Interviewer: What is the target?

Designer: An HTH RpiR-type domain-containing protein from Bacillales, possibly just one domain of it.

Interviewer: And the site?

Designer: A mostly helical surface, together with the C-terminal tail. The structures, and the effect of each sequence change, are computed rather than measured.

Interviewer: The target reads: MTLNEQIKAKYIRLSKGQKIVAQYIIKQPKKITTESIARISEEIGVSESTIVRFCYAIDVNGFAALQERLRQDLKNPQVQQVESVLW

The binder, an antibody Fv, starts as: VH: EVKLHQSGAELVNPGASVKISCKAPGYSLLYSVFEWVKQRPGHGLEWIGEIIPFLDVKNYNEKFKDKATFTADTSSNTAYMQLSSLTSDDSAVYYCAKGNLQYWGQGTTVTVSS VL: DIELTQSPSSMYASLGERVTITCKASQDISNNLNWFQQKPGKSPKTLIYHTNKLADGVPSRFSGSGSGQDYSLIISSLEFEDMGIYYCLQYFGFPYTFGGGTKLELK

Structure prediction before any mutation:
């Protein structure tokens, strides 16, 4: 099960701030794997605590674990979209 | 490389509707975002909104919320935009784009007859 | 809505000249800014993404810089093929908005 599939399974019940994090990951997955939680918090206008709560809401144990899961998914050819690779 | 293929030009009467398609051939686009942009002479480029088909999420520019309706068919990698209640102000070139506006379709010219 | 003001609205430049186009945002957009080139009858083409990252296949004479509210596109040595209209775009917040464009013409 990919990270994005875990996000989809939980999406409807996420808070407003957590939905912002979810959409950002779908739109810019490579950026998530390379930037700090503080930088992402600043860029999307949600608190770091909201990002951490998002991780637990999708059954991921913190932001570092989220980044590693996404890195592994991006190695999969079916997950590597041209648009996701560029951002 | 991603090539976006939009449906052809439309000549339509005022009050009618038009549905523009945008096909993105290639691998599965389950993680795709389709953006829609309007271009008129003298009005520049305007972001209409986006659809994230995987999440069934649609984000509209408030200016276009009552004008545009987004749908998508993930099995065919095709996004659609319907424009309703057309007026002369809706005459424009409409683009779809992907990759957060990095890859653009060829554009679809909509002309609303007077 | 976040407004983007491009300057100049049009300009003439000579081959080999260094060209600078600016884009000022009405608020801090945290480097969420792209640059596009559009030639007559063609779709926009991405030159620079996220302020200063060069898109694939774009010549290295193009570069971008800036932060906060103030951003620039730089062409280090103008070539004939660089004629066209240049747009900035912010994707910091909805609705995404474009600058008014800068028309670059050969002197």
């Amino acid at each position: 099960m990919t990270l994005n599939e875990q996000i989809k399974a939980k999406y409807i019940r996420l808070s407003k701030g957590q939905k912002i994090v979810a959409q950002y990951i779908i739109k810019q997955p490579k950026k998530i794997t390379t930037e700090s939680i503080a930088r992402i918090s600043e860029e999307i206008g949600v608190s770091e605590s909201t990002i951490v709560r998002f991780c637990y809401a999708i059954d991921v144990n913190g932001f570092a674990a989220l980044q590693e899961r996404l890195r592994q998914d991006l190695k999969n050819p079916q997950v590597q979209q041209v648009e996701s690779v560029l951002w | 490389e991603v090539k976006l293929h939009q449906s052809g030009a439309e000549l339509v009467n005022p009050g009618a509707s038009v549905k523009i398609s945008c096909k993105a051939p290639g691998y599965s686009l389950l993680y795709s975002v389709f953006e829609w942009v309007k271009q008129r002479p003298g009005h520049g480029l305007e972001w209409i909104g986006e659809i994230i088909p995987f999440l069934d999420v649609k984000n509209y520019n408030e200016k276009f919320k009552d004008k545009a309706t987004f749908t998508a068919d993930t099995s065919s990698n095709t996004a659609y935009m319907q424009l309703s209640s057309l007026t002369s102000d809706d005459s424009a070139v409409y683009y779809c784009a992907k990759g957060n506006l990095q890859y653009w379709g060829q554009g679809t010219t909509v002309t609303v007859s007077s | 809505d976040i407004e983007l003001t491009q300057s100049p609205s049009s300009m003439y430049a000579s081959l080999g000249e260094r060209v600078t186009i600016t884009c000022k945002a009405s608020q801090d957009i945290s480097n969420n800014l792209n640059w596009f080139q559009q030639k007559p009858g063609k779709s926009p083409k991405t030159l620079i993404y996220h302020t200063n990252k060069l898109a694939d296949g774009v010549p290295s004479r193009f570069s971008g810089s800036g932060s906060g509210q103030d951003y620039s596109l730089i062409i280090s040595s103008l070539e004939f093929e660089d004629m066209g209209i240049y747009y900035c775009l912010q994707y910091f917040g909805f609705p995404y908005t474009f600058g008014g464009g800068t028309k670059l013409e050969l002197k």

How are residues labelled?

Designer: Sequentially along each chain. Binder residues carry VH or VL, and all others are the target's. Each mutant is compared with the baseline, the best design so far.

Interviewer: Does VL F92P leave binding affinity intact?

Designer: Predicted affinity actually increases, so this becomes the baseline. In CDR-L3, VL Phe92 only grazes Glu42 and Glu43, and proline lightly touches Tyr24, Gln28 and Glu43. Neighbouring VL Tyr91 gains contact with Gln28. Removing an underused ring may let the loop settle better.

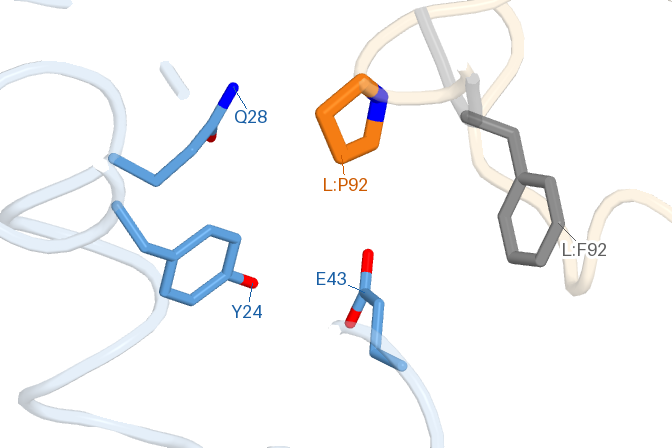
VL F92P near Tyr24, Gln28 and Glu43, with the old side chain gray, the new one orange and target residues blue. Each close-up shows one of several predicted models, with close polar atoms joined by dashes; some don't hold up in repeat predictions, and the text doesn't count them.

Interviewer: Can VL N32L be regarded as beneficial for engaging the target?

Designer: No, it is predicted to be detrimental. VL Asn32, in CDR-L1, hydrogen-bonds to Lys31. Leucine rests against Lys31 and Glu43 without that bond, and these charged neighbours probably prefer a polar partner.

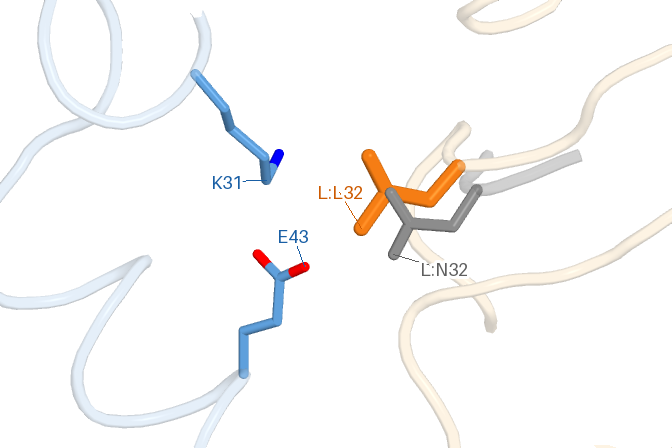
VL N32L beside Lys31 and Glu43.

Interviewer: Is the VH N100D mutant worse at binding than the baseline?

Designer: Yes, it is predicted to be worse. VH Asn100, in CDR-H3, hydrogen-bonds to the Lys27 backbone and, through its own backbone, to Trp87. Aspartate still touches Trp87 but trades both bonds for one to Gln28. Unlike an amide, its carboxylate cannot donate a hydrogen bond, which may explain the loss.

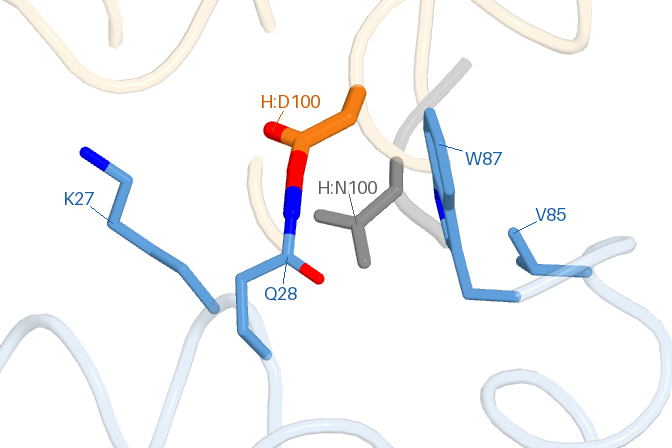
VH N100D with Lys27, Gln28, Val85 and Trp87.

Interviewer: Does affinity survive VL Y49M?

Designer: No, predicted affinity drops. The framework residue VL Tyr49 lies against Leu86 and Trp87, while methionine makes no lasting contact. CDR-H3 also loses contacts with both, suggesting that the ring helps seat the tail.

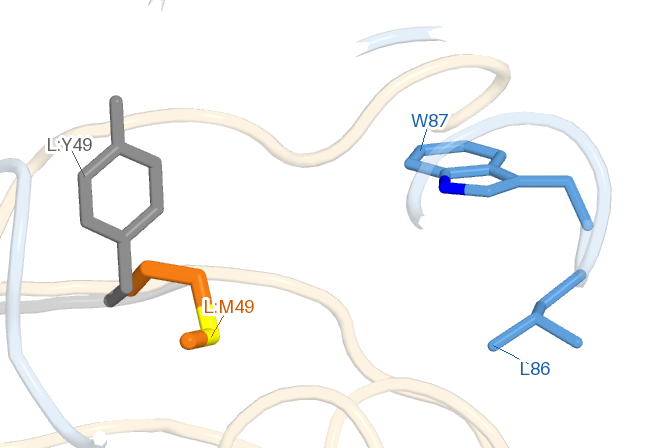
VL Y49M near Leu86 and Trp87.

Interviewer: Is VL Y49H beneficial?

Designer: No, it is inconsequential in the predictions, and tyrosine stays. Histidine keeps the contacts with Leu86 and Trp87. Taken with the methionine result, this suggests that a flat aromatic ring matters more than which ring it is.

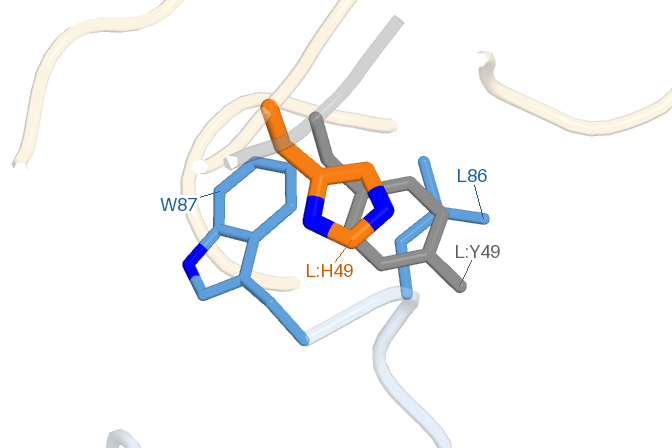
VL Y49H near Leu86 and Trp87.

Interviewer: Does the VH S32E mutant bind worse than the baseline?

Designer: Yes, it is predicted to be far worse. VH Ser32, in CDR-H1, sits against Glu83. With glutamate the complex cannot be placed reliably, so there are no new contacts to read. Crowding or repulsion from Glu83 is plausible.

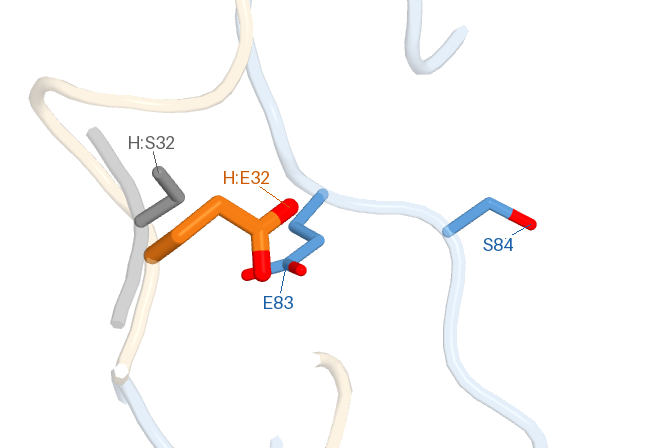
VH S32E laid onto the baseline pose, with Glu83 and Ser84.

Interviewer: Is affinity preserved with VL P95S?

Designer: It actually rises in the predictions, and the substitution is kept. VL Pro95, in CDR-L3, has no stable contact, and serine merely brushes Lys27. Farther away, VH Leu30 and VH Tyr31 engage Gln81, and VH Gln102 reaches Val85. The benefit looks indirect, perhaps from freeing the loop's backbone.

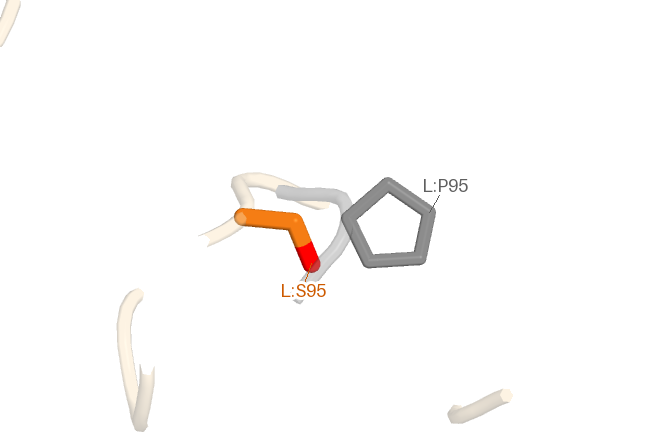
VL P95S, with no target residue close enough to draw.

Interviewer: Does VH F54D help engage the target?

Designer: No, it is expected to be detrimental. VH Phe54, in CDR-H2, nestles against Lys8 and Ile26. Aspartate forms a salt bridge with Lys8 but loses Ile26, and the CDR-H1 contacts with Gln81 disappear. The charge pair apparently cannot replace the ring's hydrophobic contact.

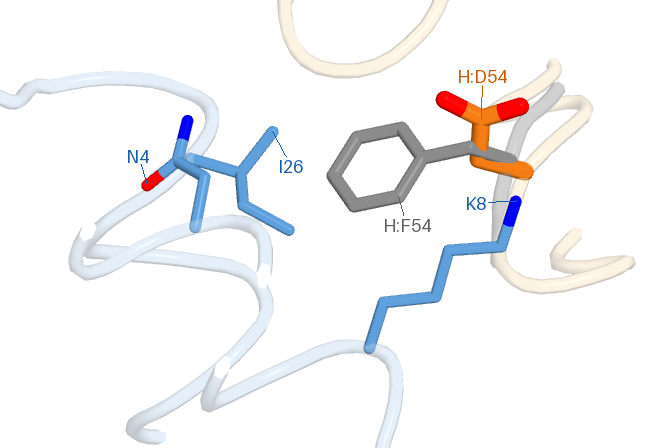
VH F54D with Asn4, Lys8 and Ile26.

Interviewer: Is the VH L55T mutant a poorer binder than the baseline?

Designer: Yes, it is predicted to be poorer. This CDR-H2 position touches Tyr11 with either side chain, though some CDR-H1 contacts with the tail go. Threonine is shorter and more polar, so it may cover the tyrosine ring less well.

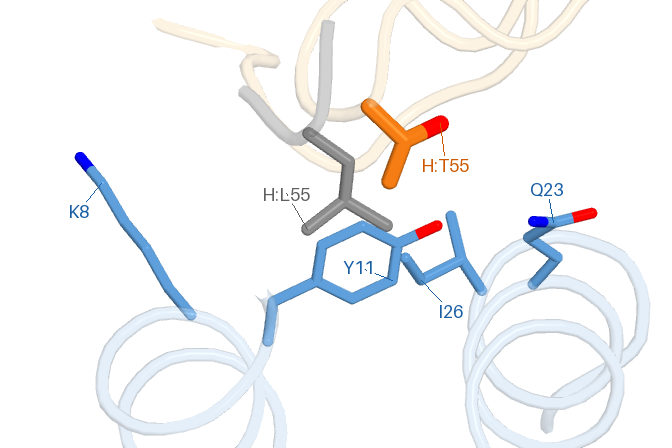
VH L55T with Lys8, Tyr11, Gln23 and Ile26.

Interviewer: Does VL P92A leave affinity intact?

Designer: Predicted affinity actually increases, so alanine joins VL Ser95 in the baseline. Proline skims Lys31, and alanine skims Tyr24, Lys31 and Glu43. Nearby, VL Asn32 gains a hydrogen bond to Glu43 and VL Tyr96 gains one to Gln28. From phenylalanine to proline to alanine, shrinking this residue seems to help its neighbours engage.

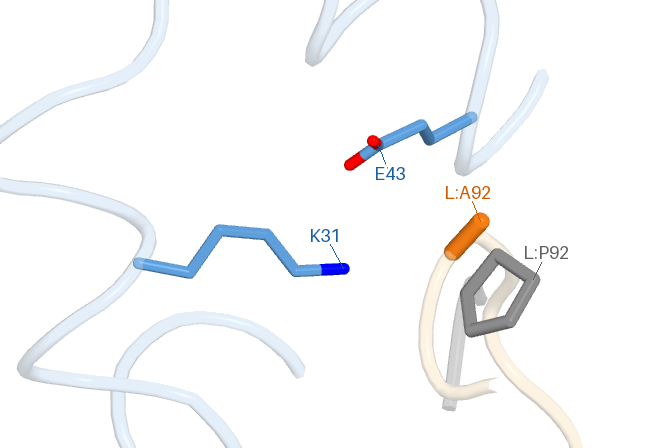
VL P92A beside Lys31 and Glu43.

Interviewer: Can VH Q102G be considered beneficial?

Designer: No, it is predicted to be highly detrimental. VH Gln102, in CDR-H3, lies against Leu86 and hydrogen-bonds to its backbone. Glycine has no side chain for either job and only grazes Leu86 and Trp87, which probably loosens the hold on the tail.

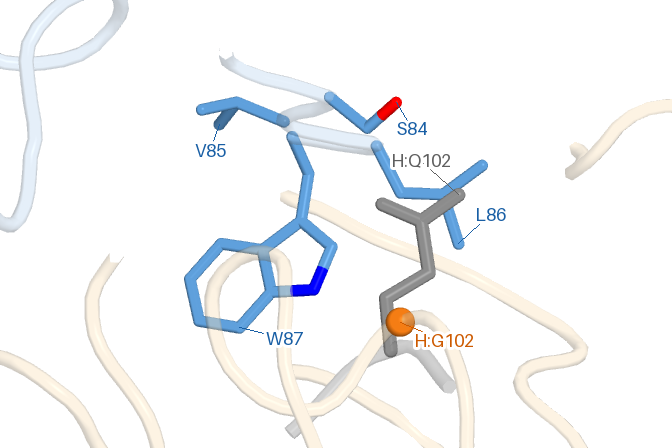
VH Q102G with Ser84, Val85, Leu86 and Trp87.

Interviewer: Is the VH L55M mutant worse than the baseline?

Designer: Yes, its predicted binding is weaker. Methionine keeps leucine's contact with Tyr11 and adds Gln23, while VH Ile52 loses Lys27. Since threonine also falls short, leucine's particular size and shape seem to matter, beyond being hydrophobic.

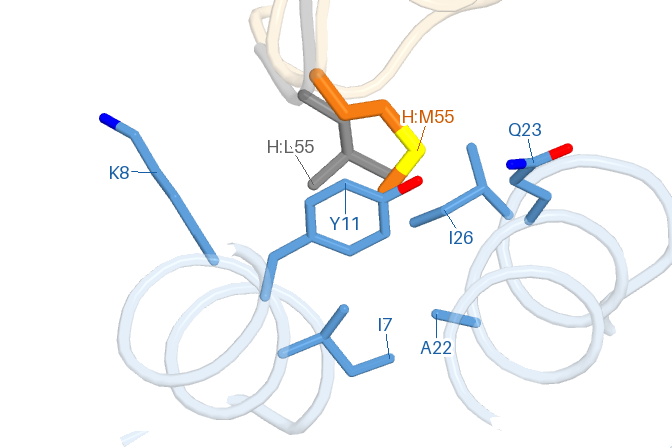
VH L55M with Lys8, Tyr11, Gln23 and Ile26.

Interviewer: Does affinity hold up with VL N34D?

Designer: No, predicted affinity drops sharply. VL Asn34, in CDR-L1, touches Trp87, whereas aspartate has no persistent contact. The two are similar in size, so the likely problem is a negative charge in the pocket holding the tryptophan.

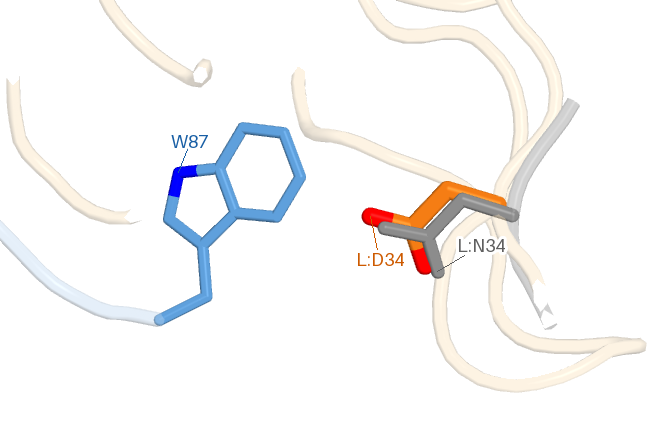
VL N34D beside Trp87.

Interviewer: Is VH L101E beneficial for engagement?

Designer: No, it is strongly detrimental in the predictions. Neither side chain makes steady contact from this CDR-H3 position, so direct contacts don't explain it. The pose shifts, and VH Tyr31 loses Glu5 and Lys8. Leucine may support the loop from within, a role ill suited to a charge.

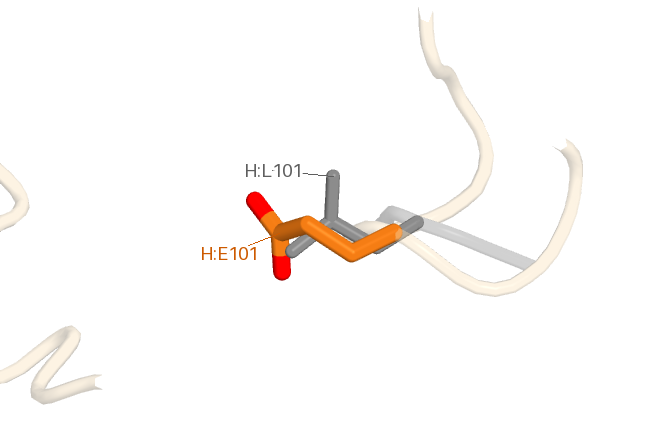
VH L101E, with no target residue near enough to draw.

Interviewer: Does the VH Q102L mutant bind worse than the baseline?

Designer: Yes, it is expected to be much worse. Leucine loses glutamine's contact and hydrogen bond with Leu86, only brushes Trp87, and the pose moves. Neither glycine nor leucine offers a side-chain hydrogen bond, which points to the amide as the important feature.

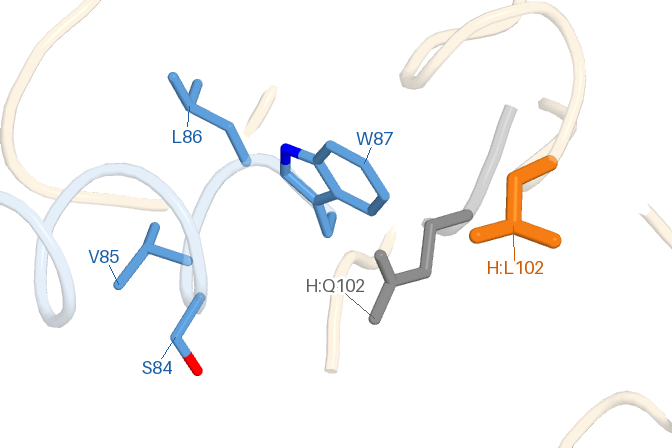
VH Q102L with Ser84, Val85, Leu86 and Trp87.

Interviewer: Does VH G99R leave affinity intact?

Designer: No, computed affinity falls steeply. VH Gly99, in CDR-H3, lightly touches Glu83 and Val85. Arginine finds no lasting partner despite the nearby acid, and VH Tyr31 loses Asn4 and Glu5. There may be no room for it, or the loop may need glycine's backbone freedom.

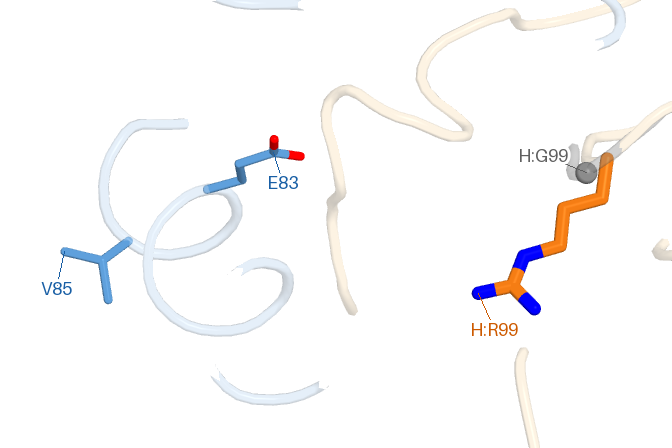
VH G99R near Glu83 and Val85.

Interviewer: Can VH S32R be regarded as beneficial?

Designer: No, it is predicted to be very detrimental. In the current baseline, serine grazes Gln81, Val82 and Glu83. Arginine makes a salt bridge with Glu83, but VH Tyr103 loses that residue, VH Leu30 loses Gln81 and VH Tyr31 loses Lys8. Long side chains of either charge fare badly here, suggesting that space is the constraint.

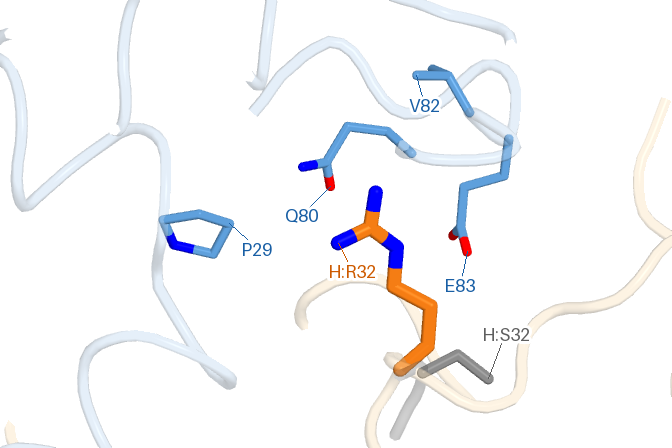
VH S32R with Pro29, Gln80, Val82 and Glu83.

Interviewer: Which design is best overall?

Designer: The one carrying VL F92A, reached through proline, and VL P95S, with VH unchanged. It is predicted to bind far better than the start, with a confidently modelled interface.

Its sequence is: VH: EVKLHQSGAELVNPGASVKISCKAPGYSLLYSVFEWVKQRPGHGLEWIGEIIPFLDVKNYNEKFKDKATFTADTSSNTAYMQLSSLTSDDSAVYYCAKGNLQYWGQGTTVTVSS VL: DIELTQSPSSMYASLGERVTITCKASQDISNNLNWFQQKPGKSPKTLIYHTNKLADGVPSRFSGSGSGQDYSLIISSLEFEDMGIYYCLQYAGFSYTFGGGTKLELK

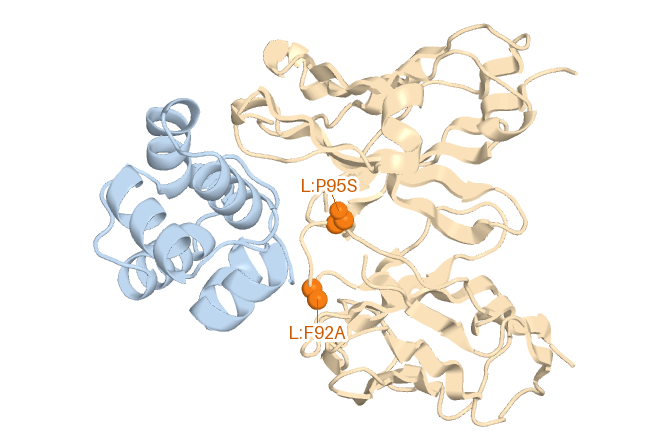
The final complex, with the target pale blue, the binder pale orange and the side chains that differ from the start as orange spheres.

Interviewer: What does this target want from a binder?

Designer: On the tail, the predictions favor an aromatic ring at VL 49 against Leu86 and Trp87, and neutral amides at VL 34, VH 100 and VH 102. On the helices, they favor VH Phe54 against Lys8 and Ile26, VH Leu55 against Tyr11, and polar VL Asn32 near Glu35 and Glu43. The final model also pairs VH Glu50 with Lys27 and VH Lys98 with Glu83, and sets VL Phe94 against Ile20 and Tyr24, though no mutant tests these.

In CDR-L3, they favor small residues, alanine at VL 92 and serine at VL 95. They argue against long, charged side chains at VH 32 and VH 99, and against acids at VH 54, VH 100, VH 101 and VL 34, even where a new salt bridge forms.